User: The target is a nuclear transport factor 2 family protein from a Deltaproteobacteria bacterium, paired with a 90-residue minibinder.

Target sequence: MSDTSGALAADREFFKALTDGNGDALNRLLADDFILIDVMRGMEVAKTALVELVGSGQLKFESITPADVHERRYGPTAIVSGRTTMRMRFEQTSVTVQSRYVHIYIEDHGSWRMVSAQGTQIAEG

Starting binder: SKLSEEEIEEIFDELFKKNPSRAILLLARIAAAKAEKEAKNNPVAIISSLFYVIGYYSSKDESEAYKEGKEFLRENPEEVRAVIEKYLAQ

Computed backbone of the complex, before any changes:
């Protein structure tokens, strides 16, 4: 059985939507009440703000490399955890961030939607 | 400069009416431009200020975000003019 099912596949699509700048795909992947706690400042960022930020190209995710990804399933809820190295660019300014992350998904009529995301910066190690 | 302060506020007013999230992102771009001047080209500070402004204004009801956003424009005239003129050129 491949790892293309459920929340793990949705998680790969989420990272691809970020790197592609695909606000429409992101809008379909996120629940309406989705909240991101951002890795840079720890602010709560709502769905509409994240979709606009990504879709407008204002913040570019030049690369996101997930590693050590695993899922824990609790009925219609899935918790995906992993590690990323991300390169983000705003105009002429770039940062590379390593983080541990948690993404929480709910299953709704055969689709998995992300309801919560949080990243914690980790030191280069 | 071609744009007056009144014209800048009208652009923000119309943008906020149409799409508050888009207007908040404009404020975030202004904050990032300010951080670039103040932070000696510190990339973490610049991108962090973007997220700070997005989170701060997104946590408010829309009428409060609008009111505070307009005050932010008035407090940062050089950065505002540069960012809004670039926005209009797109």

Where is the site?

Reply: It spans a target helix bearing Thr48, Glu52 and Leu53, strands bearing Met43, Val45, Phe90 and Val95, and loops bearing Met40, Arg41, Leu59 and Glu91. The binder meets it mainly with its second and third helices. All structures and outcomes here are computed predictions, untested by experiment.

User: The first step makes p.Leu25Ile, p.Phe51Asn and p.Ser58Gly in the binder. Leu25 touches target Glu52, Leu53 and Gln58, Phe51 lies against target Asp38, Met40, Leu53 and Leu59, and Ser58 grazes target Ala49. What happens?

Reply: The trio scores far below the start, with no reliable placement on the target. Losing a large ring from a mostly hydrophobic patch is a plausible cause, though the changes are not separated.

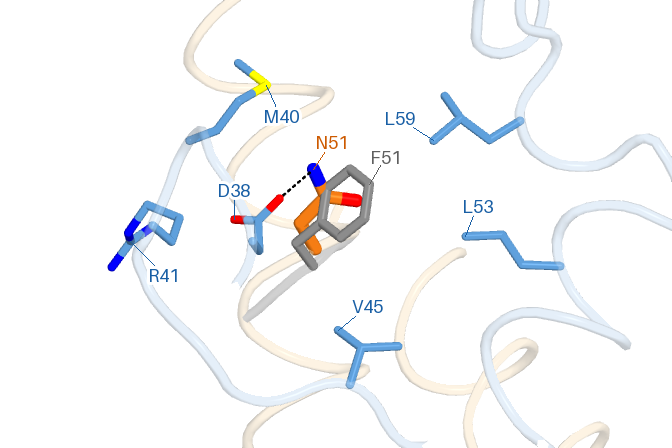
The p.Phe51Asn change near target Asp38, Met40, Leu53 and Leu59, with the old side chain gray, the new one orange and target residues blue. Dashes in these pictures mark polar contacts in a single prediction; the discussion ignores those that don't recur across predictions.

User: What about p.Ser48Asn? Binder Ser48 hydrogen-bonds to the backbone of target Met40.

Reply: It ranks lower. Asn48 rests against target Arg41 without that bond, and its larger amide may fit poorly so close to the loop.

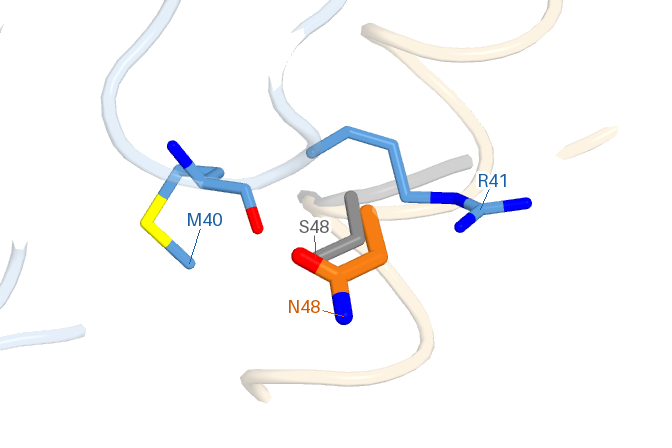
The p.Ser48Asn change beside target Met40 and Arg41.

User: And p.Arg29Met, where the second helix meets target Gln58 and Phe90?

Reply: This is predicted to stabilize the complex, and it enters the parent sequence, the best design so far. Met29 keeps both partners, and an uncharged, flexible chain probably suits the Phe90 ring better.

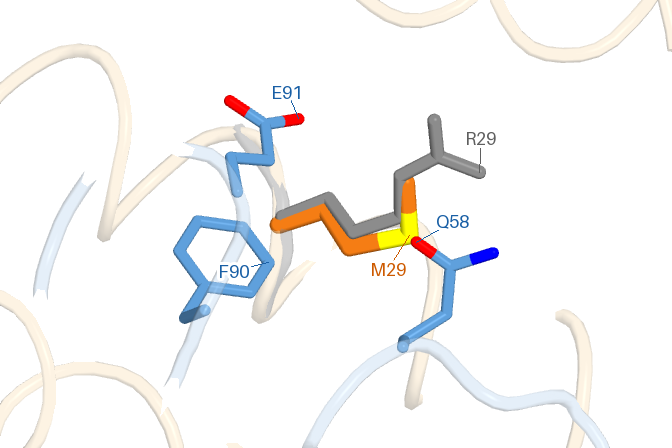
The p.Arg29Met change with target Gln58 and Phe90.

User: Binder Ser21 hydrogen-bonds to target Thr48. How does p.Ser21Arg fare?

Reply: It is a much poorer predicted binder. Arg21 keeps the bond and also leans on target Thr48, Ala49 and Glu52, so the contacts do not explain the drop.

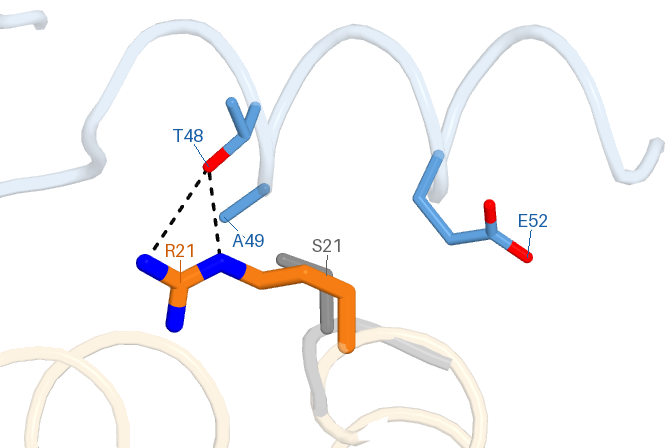
The p.Ser21Arg change with target Thr48, Ala49 and Glu52.

User: Binder Ser58 only brushes target Ala49. What does p.Ser58Tyr do?

Reply: It is computed to be strongly unfavorable. Tyr58 presses against Ala49, while binder Ile54 loses target Val45, suggesting that the ring nudges the third helix away.

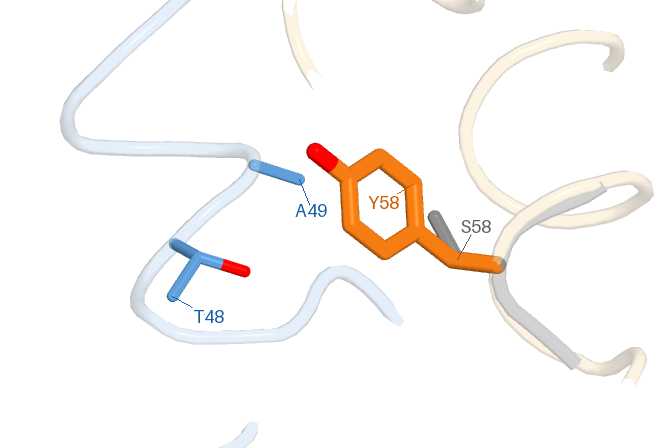
The p.Ser58Tyr change near target Thr48 and Ala49.

User: What of p.Ser48Gly? In the parent sequence, Ser48 bonds to the target's Met40 backbone and touches its Arg41.

Reply: It ranks about level and is not adopted. Gly48 hardly reaches either residue, so the hydrogen bond seems dispensable, and asparagine's problem was more likely bulk.

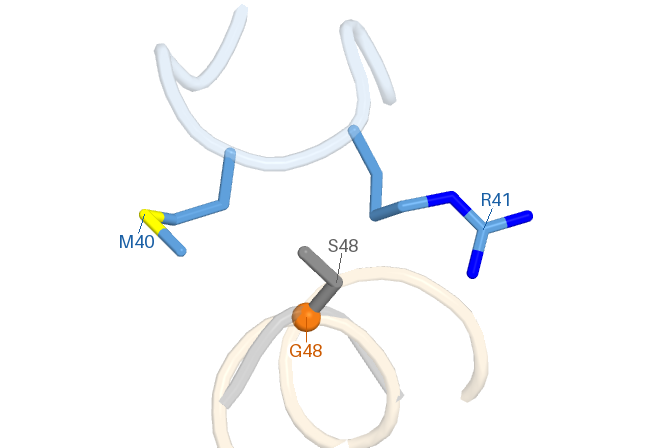
The p.Ser48Gly change beside target Met40 and Arg41.

User: Next come p.Arg22Lys, p.Ala33His and p.Val44Gln. Arg22 forms a salt bridge with target Glu52, Ala33 has no steady partner, and Val44 skims target Met40 and Val95.

Reply: Together they score above the parent sequence, and all are carried forward. Lys22 preserves the bridge, His33 meets target Phe90 and hydrogen-bonds to Glu91, and Gln44 hydrogen-bonds to target Gln121. New polar partnerships at the rim may explain the gain, but no single change can be credited.

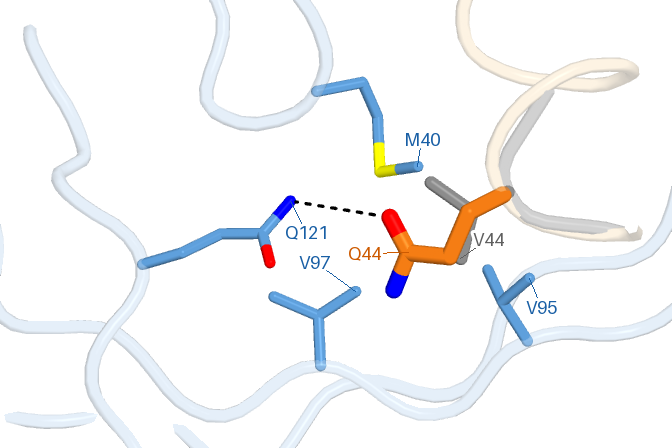
The p.Val44Gln change with target Met40, Val95 and Gln121.

User: How about p.Met29Leu, p.Pro43Val and p.Leu50His? Met29 contacts target Gln58 and Phe90, Pro43 target Thr93, and Leu50 target Phe90.

Reply: They are predicted to destabilize the complex greatly. Leu29 keeps its partners, Val43 adds target Val95, and His50 adds a hydrogen bond to target Gln58. Those contacts give no clear reason, though partly burying a polar histidine could be costly.

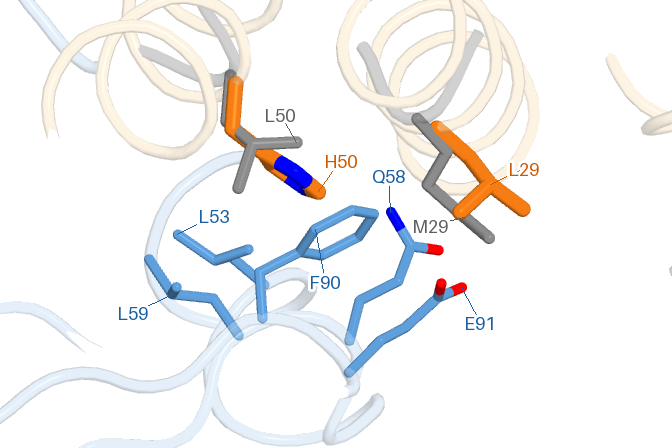
The p.Leu50His and p.Met29Leu changes around target Gln58, Leu59 and Phe90.

User: Consider p.Leu25His, p.Ile47Ala and p.Phe51Tyr. Leu25 sits against target Leu53, Ile47 against target Met40, Met88, Thr93 and Val95, and Phe51 in its usual patch.

Reply: The design ranks far lower, and its position on the target is uncertain. Each change shrinks a hydrophobic side chain or adds polarity, which probably undermines the core of the interface.

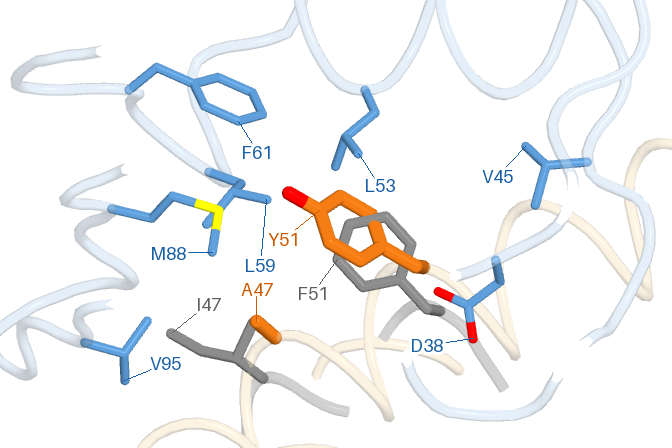
The p.Phe51Tyr and p.Ile47Ala changes among target Asp38, Leu53, Leu59, Met88 and Val95.

User: And p.Lys22Arg, p.Ile46Met and p.Ile54Pro? Lys22 pairs with target Glu52, Ile46 touches target Thr93, and Ile54 target Leu53.

Reply: This set scores far below the parent sequence, with no trustworthy bound arrangement. Proline is the main suspect, since it lacks the backbone hydrogen that a helix needs at this point.

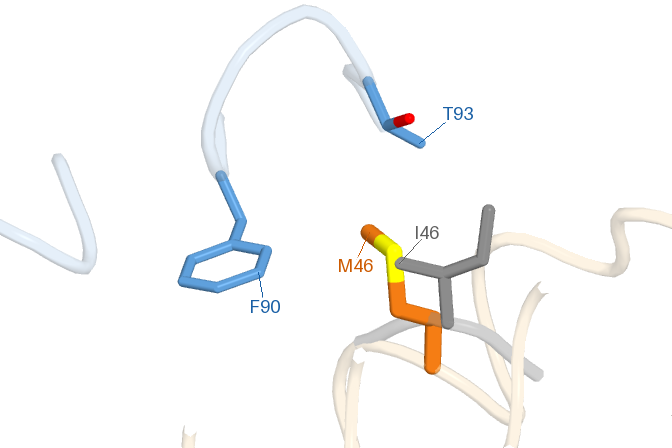
The p.Ile46Met change near target Phe90 and Thr93.

User: What follows from p.Leu50Ile, p.Ile54Leu and p.Ser58Ala? The old residues touch target Phe90, Leu53 and, faintly, Ala49, respectively.

Reply: The result is computed to be roughly neutral, so the parent sequence stays. Ile50 keeps Phe90, Leu54 reaches target Val45, Ala49 and Leu53, and Ala58 grazes target Glu44. Binder Lys22 loses its salt bridge, perhaps offsetting the broader hydrophobic contact.

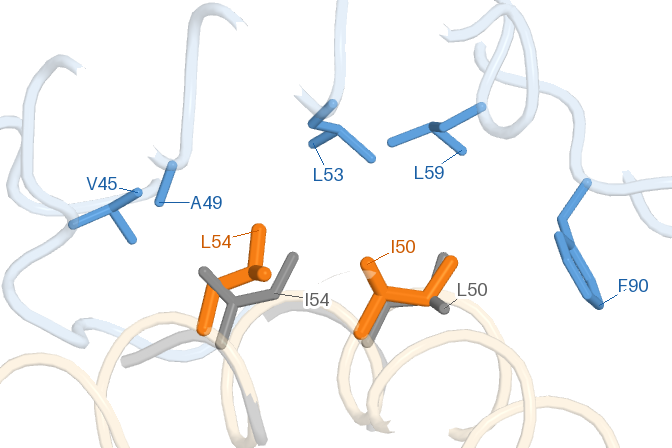
The p.Ile54Leu and p.Leu50Ile changes with target Val45, Ala49, Leu53 and Phe90.

User: Now take p.Ser21Ala, p.Gln44Lys and p.Gly55Tyr. Ser21 bonds to target Thr48 and touches Glu52, Gln44 bonds to target Gln121, and Gly55 skims target Met43 and Glu44.

Reply: That makes a far poorer predicted binder. Ala21 gives up its bond, Lys44 keeps Gln121 and adds target Met40 and Val95, and Tyr55 lies on target Met43 and Glu44. Despite gains elsewhere, binder Met29 and His33 leave target Phe90, and binder Lys86 loses its bridge to target Glu91. The binder may have shifted to accommodate the tyrosine.

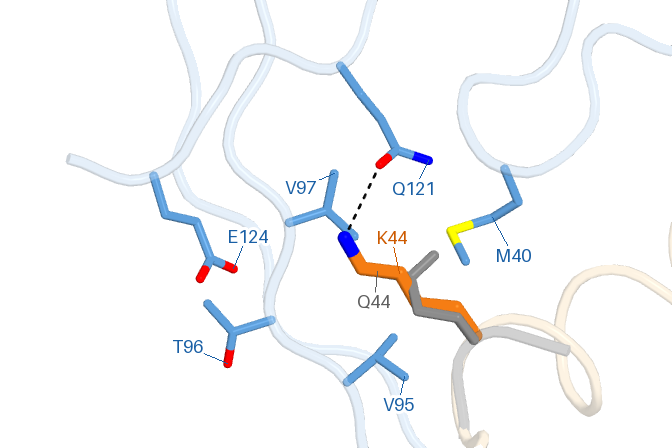
The p.Gln44Lys change with target Met40, Val95 and Gln121.

User: What about p.Lys22Arg with p.Leu25Thr and p.Tyr56Val? Lys22 bridges to target Glu52, Leu25 contacts target Leu53, and Tyr56 is at the edge of target Met43.

Reply: They rank much lower. Arg22 retains the bridge, Thr25 touches target Glu52 and Leu53, Val56 stays marginal, and binder His33 loses target Phe90. Threonine may cover Leu53 less well, and both it and valine are poor helix formers.

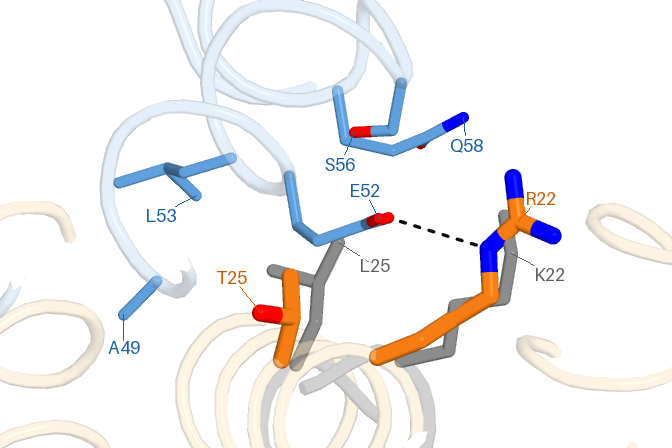
The p.Leu25Thr and p.Lys22Arg changes beside target Glu52 and Leu53.

User: And p.Lys22Tyr, p.Leu50Phe and p.Tyr56Trp? The old residues meet target Glu52, Phe90 and, slightly, Met43, in that order.

Reply: The combination is computed to be highly unfavorable. Tyr22 touches Glu52 without a salt bridge, and Trp56 remains peripheral. Phe50 adds target Leu53 and Leu59, but binder Leu25 loses Leu53, so the ring may crowd out its neighbor.

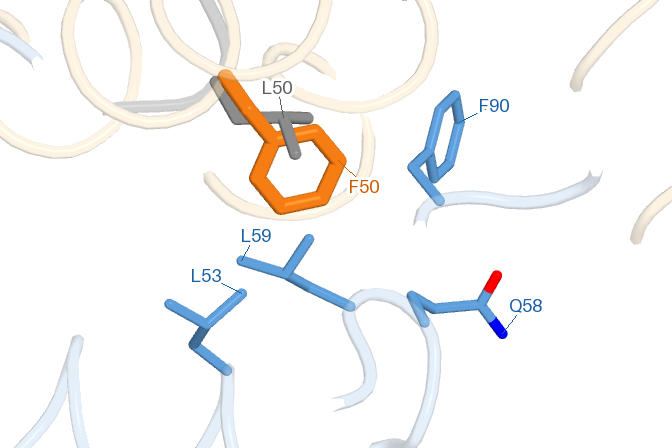
The p.Leu50Phe change among target Leu53, Leu59 and Phe90.

User: How do p.Leu50Lys, p.Phe51Tyr and p.Tyr52Leu do? Leu50 adjoins target Phe90, Phe51 the patch around target Met40 and Leu59, and Tyr52 target Arg41 and Met43.

Reply: They score far below the parent sequence, and no dependable binding mode emerges. Putting a charge and a hydroxyl into the hydrophobic center is the likely cost.

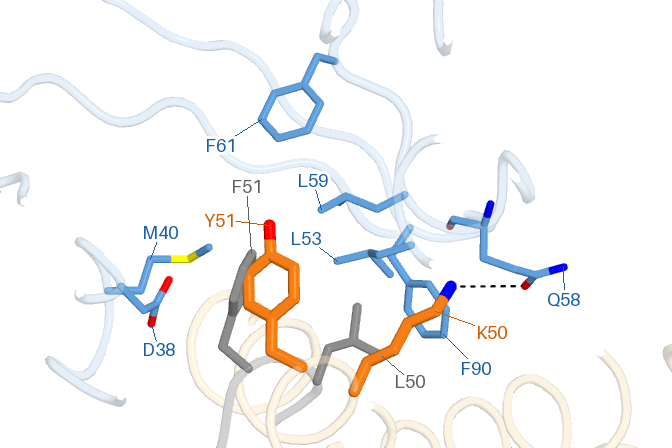
The p.Phe51Tyr and p.Leu50Lys changes near target Met40, Leu53, Leu59 and Phe90.

User: What about p.Ser48Gly, p.Tyr52Glu and p.Ile54Leu? Ser48 bonds to the target's Met40 backbone, Tyr52 lies along target Arg41 and Met43, and Ile54 touches target Leu53.

Reply: These are predicted to stabilize the complex, and all join the parent sequence. Gly48 makes little contact, binder Glu52 forms a salt bridge with Arg41 while keeping Met43, and Leu54 spans target Val45, Ala49 and Leu53. Binder Pro43, Leu50 and Phe51 also gain target Val95, Leu59 and Met88, respectively. The charge pair is a plausible contributor, since the other changes appeared in neutral steps, but it is never tested alone.

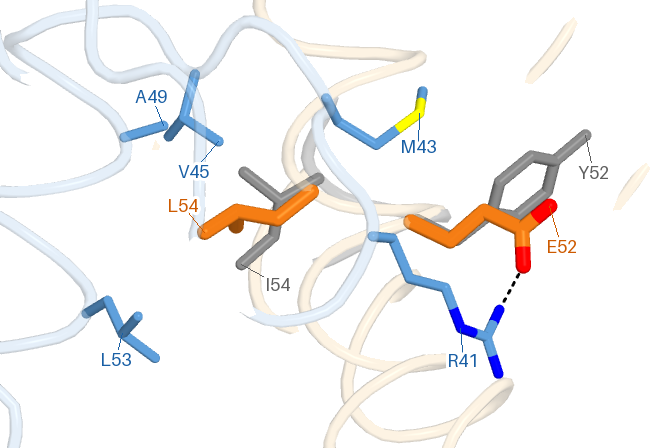
The p.Ile54Leu and p.Tyr52Glu changes with target Arg41, Met43, Val45, Ala49 and Leu53.

User: And p.Leu25Tyr, p.Ala32Glu and p.Ser58Glu? Leu25 contacts target Glu52, Leu53 and Gln58, Ala32 target Phe90, and Ser58 now bonds to the backbone of target Ala46.

Reply: The design ranks far lower and cannot be placed with confidence. All three are enlargements, and two add negative charge facing an acidic target surface, so crowding or repulsion may be responsible.

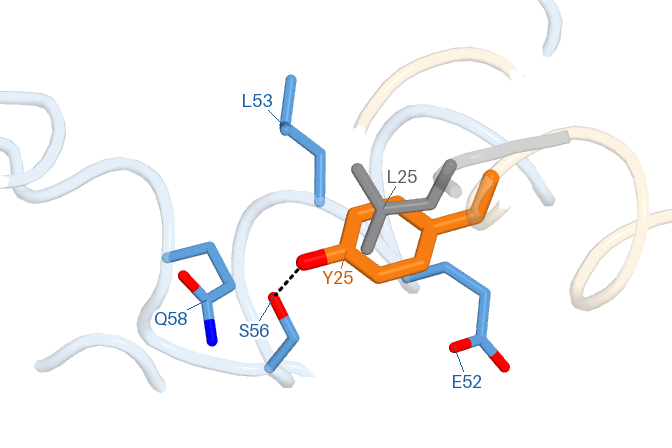
The p.Leu25Tyr change near target Glu52, Leu53 and Gln58.

User: Which design is best overall?

Reply: The one carrying p.Arg22Lys, p.Arg29Met, p.Ala33His, p.Val44Gln, p.Ser48Gly, p.Tyr52Glu and p.Ile54Leu. It scores far above the start, and its predicted interface is confident.

Final binder: SKLSEEEIEEIFDELFKKNPSKAILLLAMIAAHKAEKEAKNNPQAIIGSLFEVLGYYSSKDESEAYKEGKEFLRENPEEVRAVIEKYLAQ

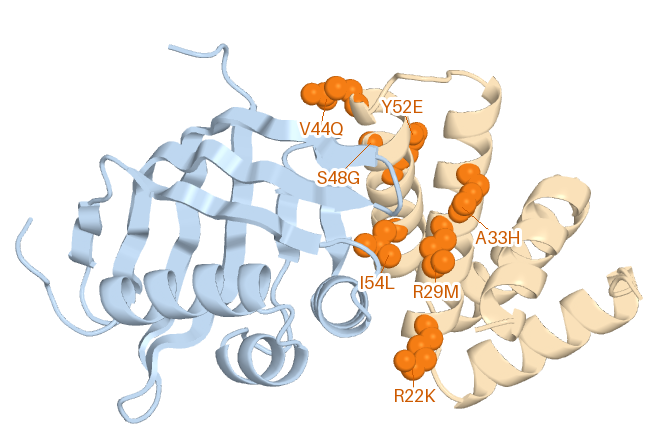
The whole final complex, with the target pale blue, the binder pale orange and side chains that differ from the start as orange spheres.

User: So what does this target want from a binder?

Reply: The predictions favor a hydrophobic center, with binder Leu25, Ile47, Leu50, Phe51 and Leu54 covering target Met40, Val45, Leu53, Leu59, Phe90 and Val95. Binder position 29 prefers methionine to arginine beside Phe90.

Around that center, they favor complementary polar groups: binder Lys22 with target Glu52, binder Glu52 with target Arg41, binder His33 and Lys86 with target Glu91, and binder Gln44 with target Gln121. Binder positions 21, 48 and 58 do best small, with serine retained at 21 and 58 and either serine or glycine at 48.

They disfavor bulk at those small positions and, on the evidence of combined changes, polar groups in the center, large rings at binder positions 25, 50 and 55, and proline in the middle of the third helix. Extra contacts alone do not ensure a better predicted binder.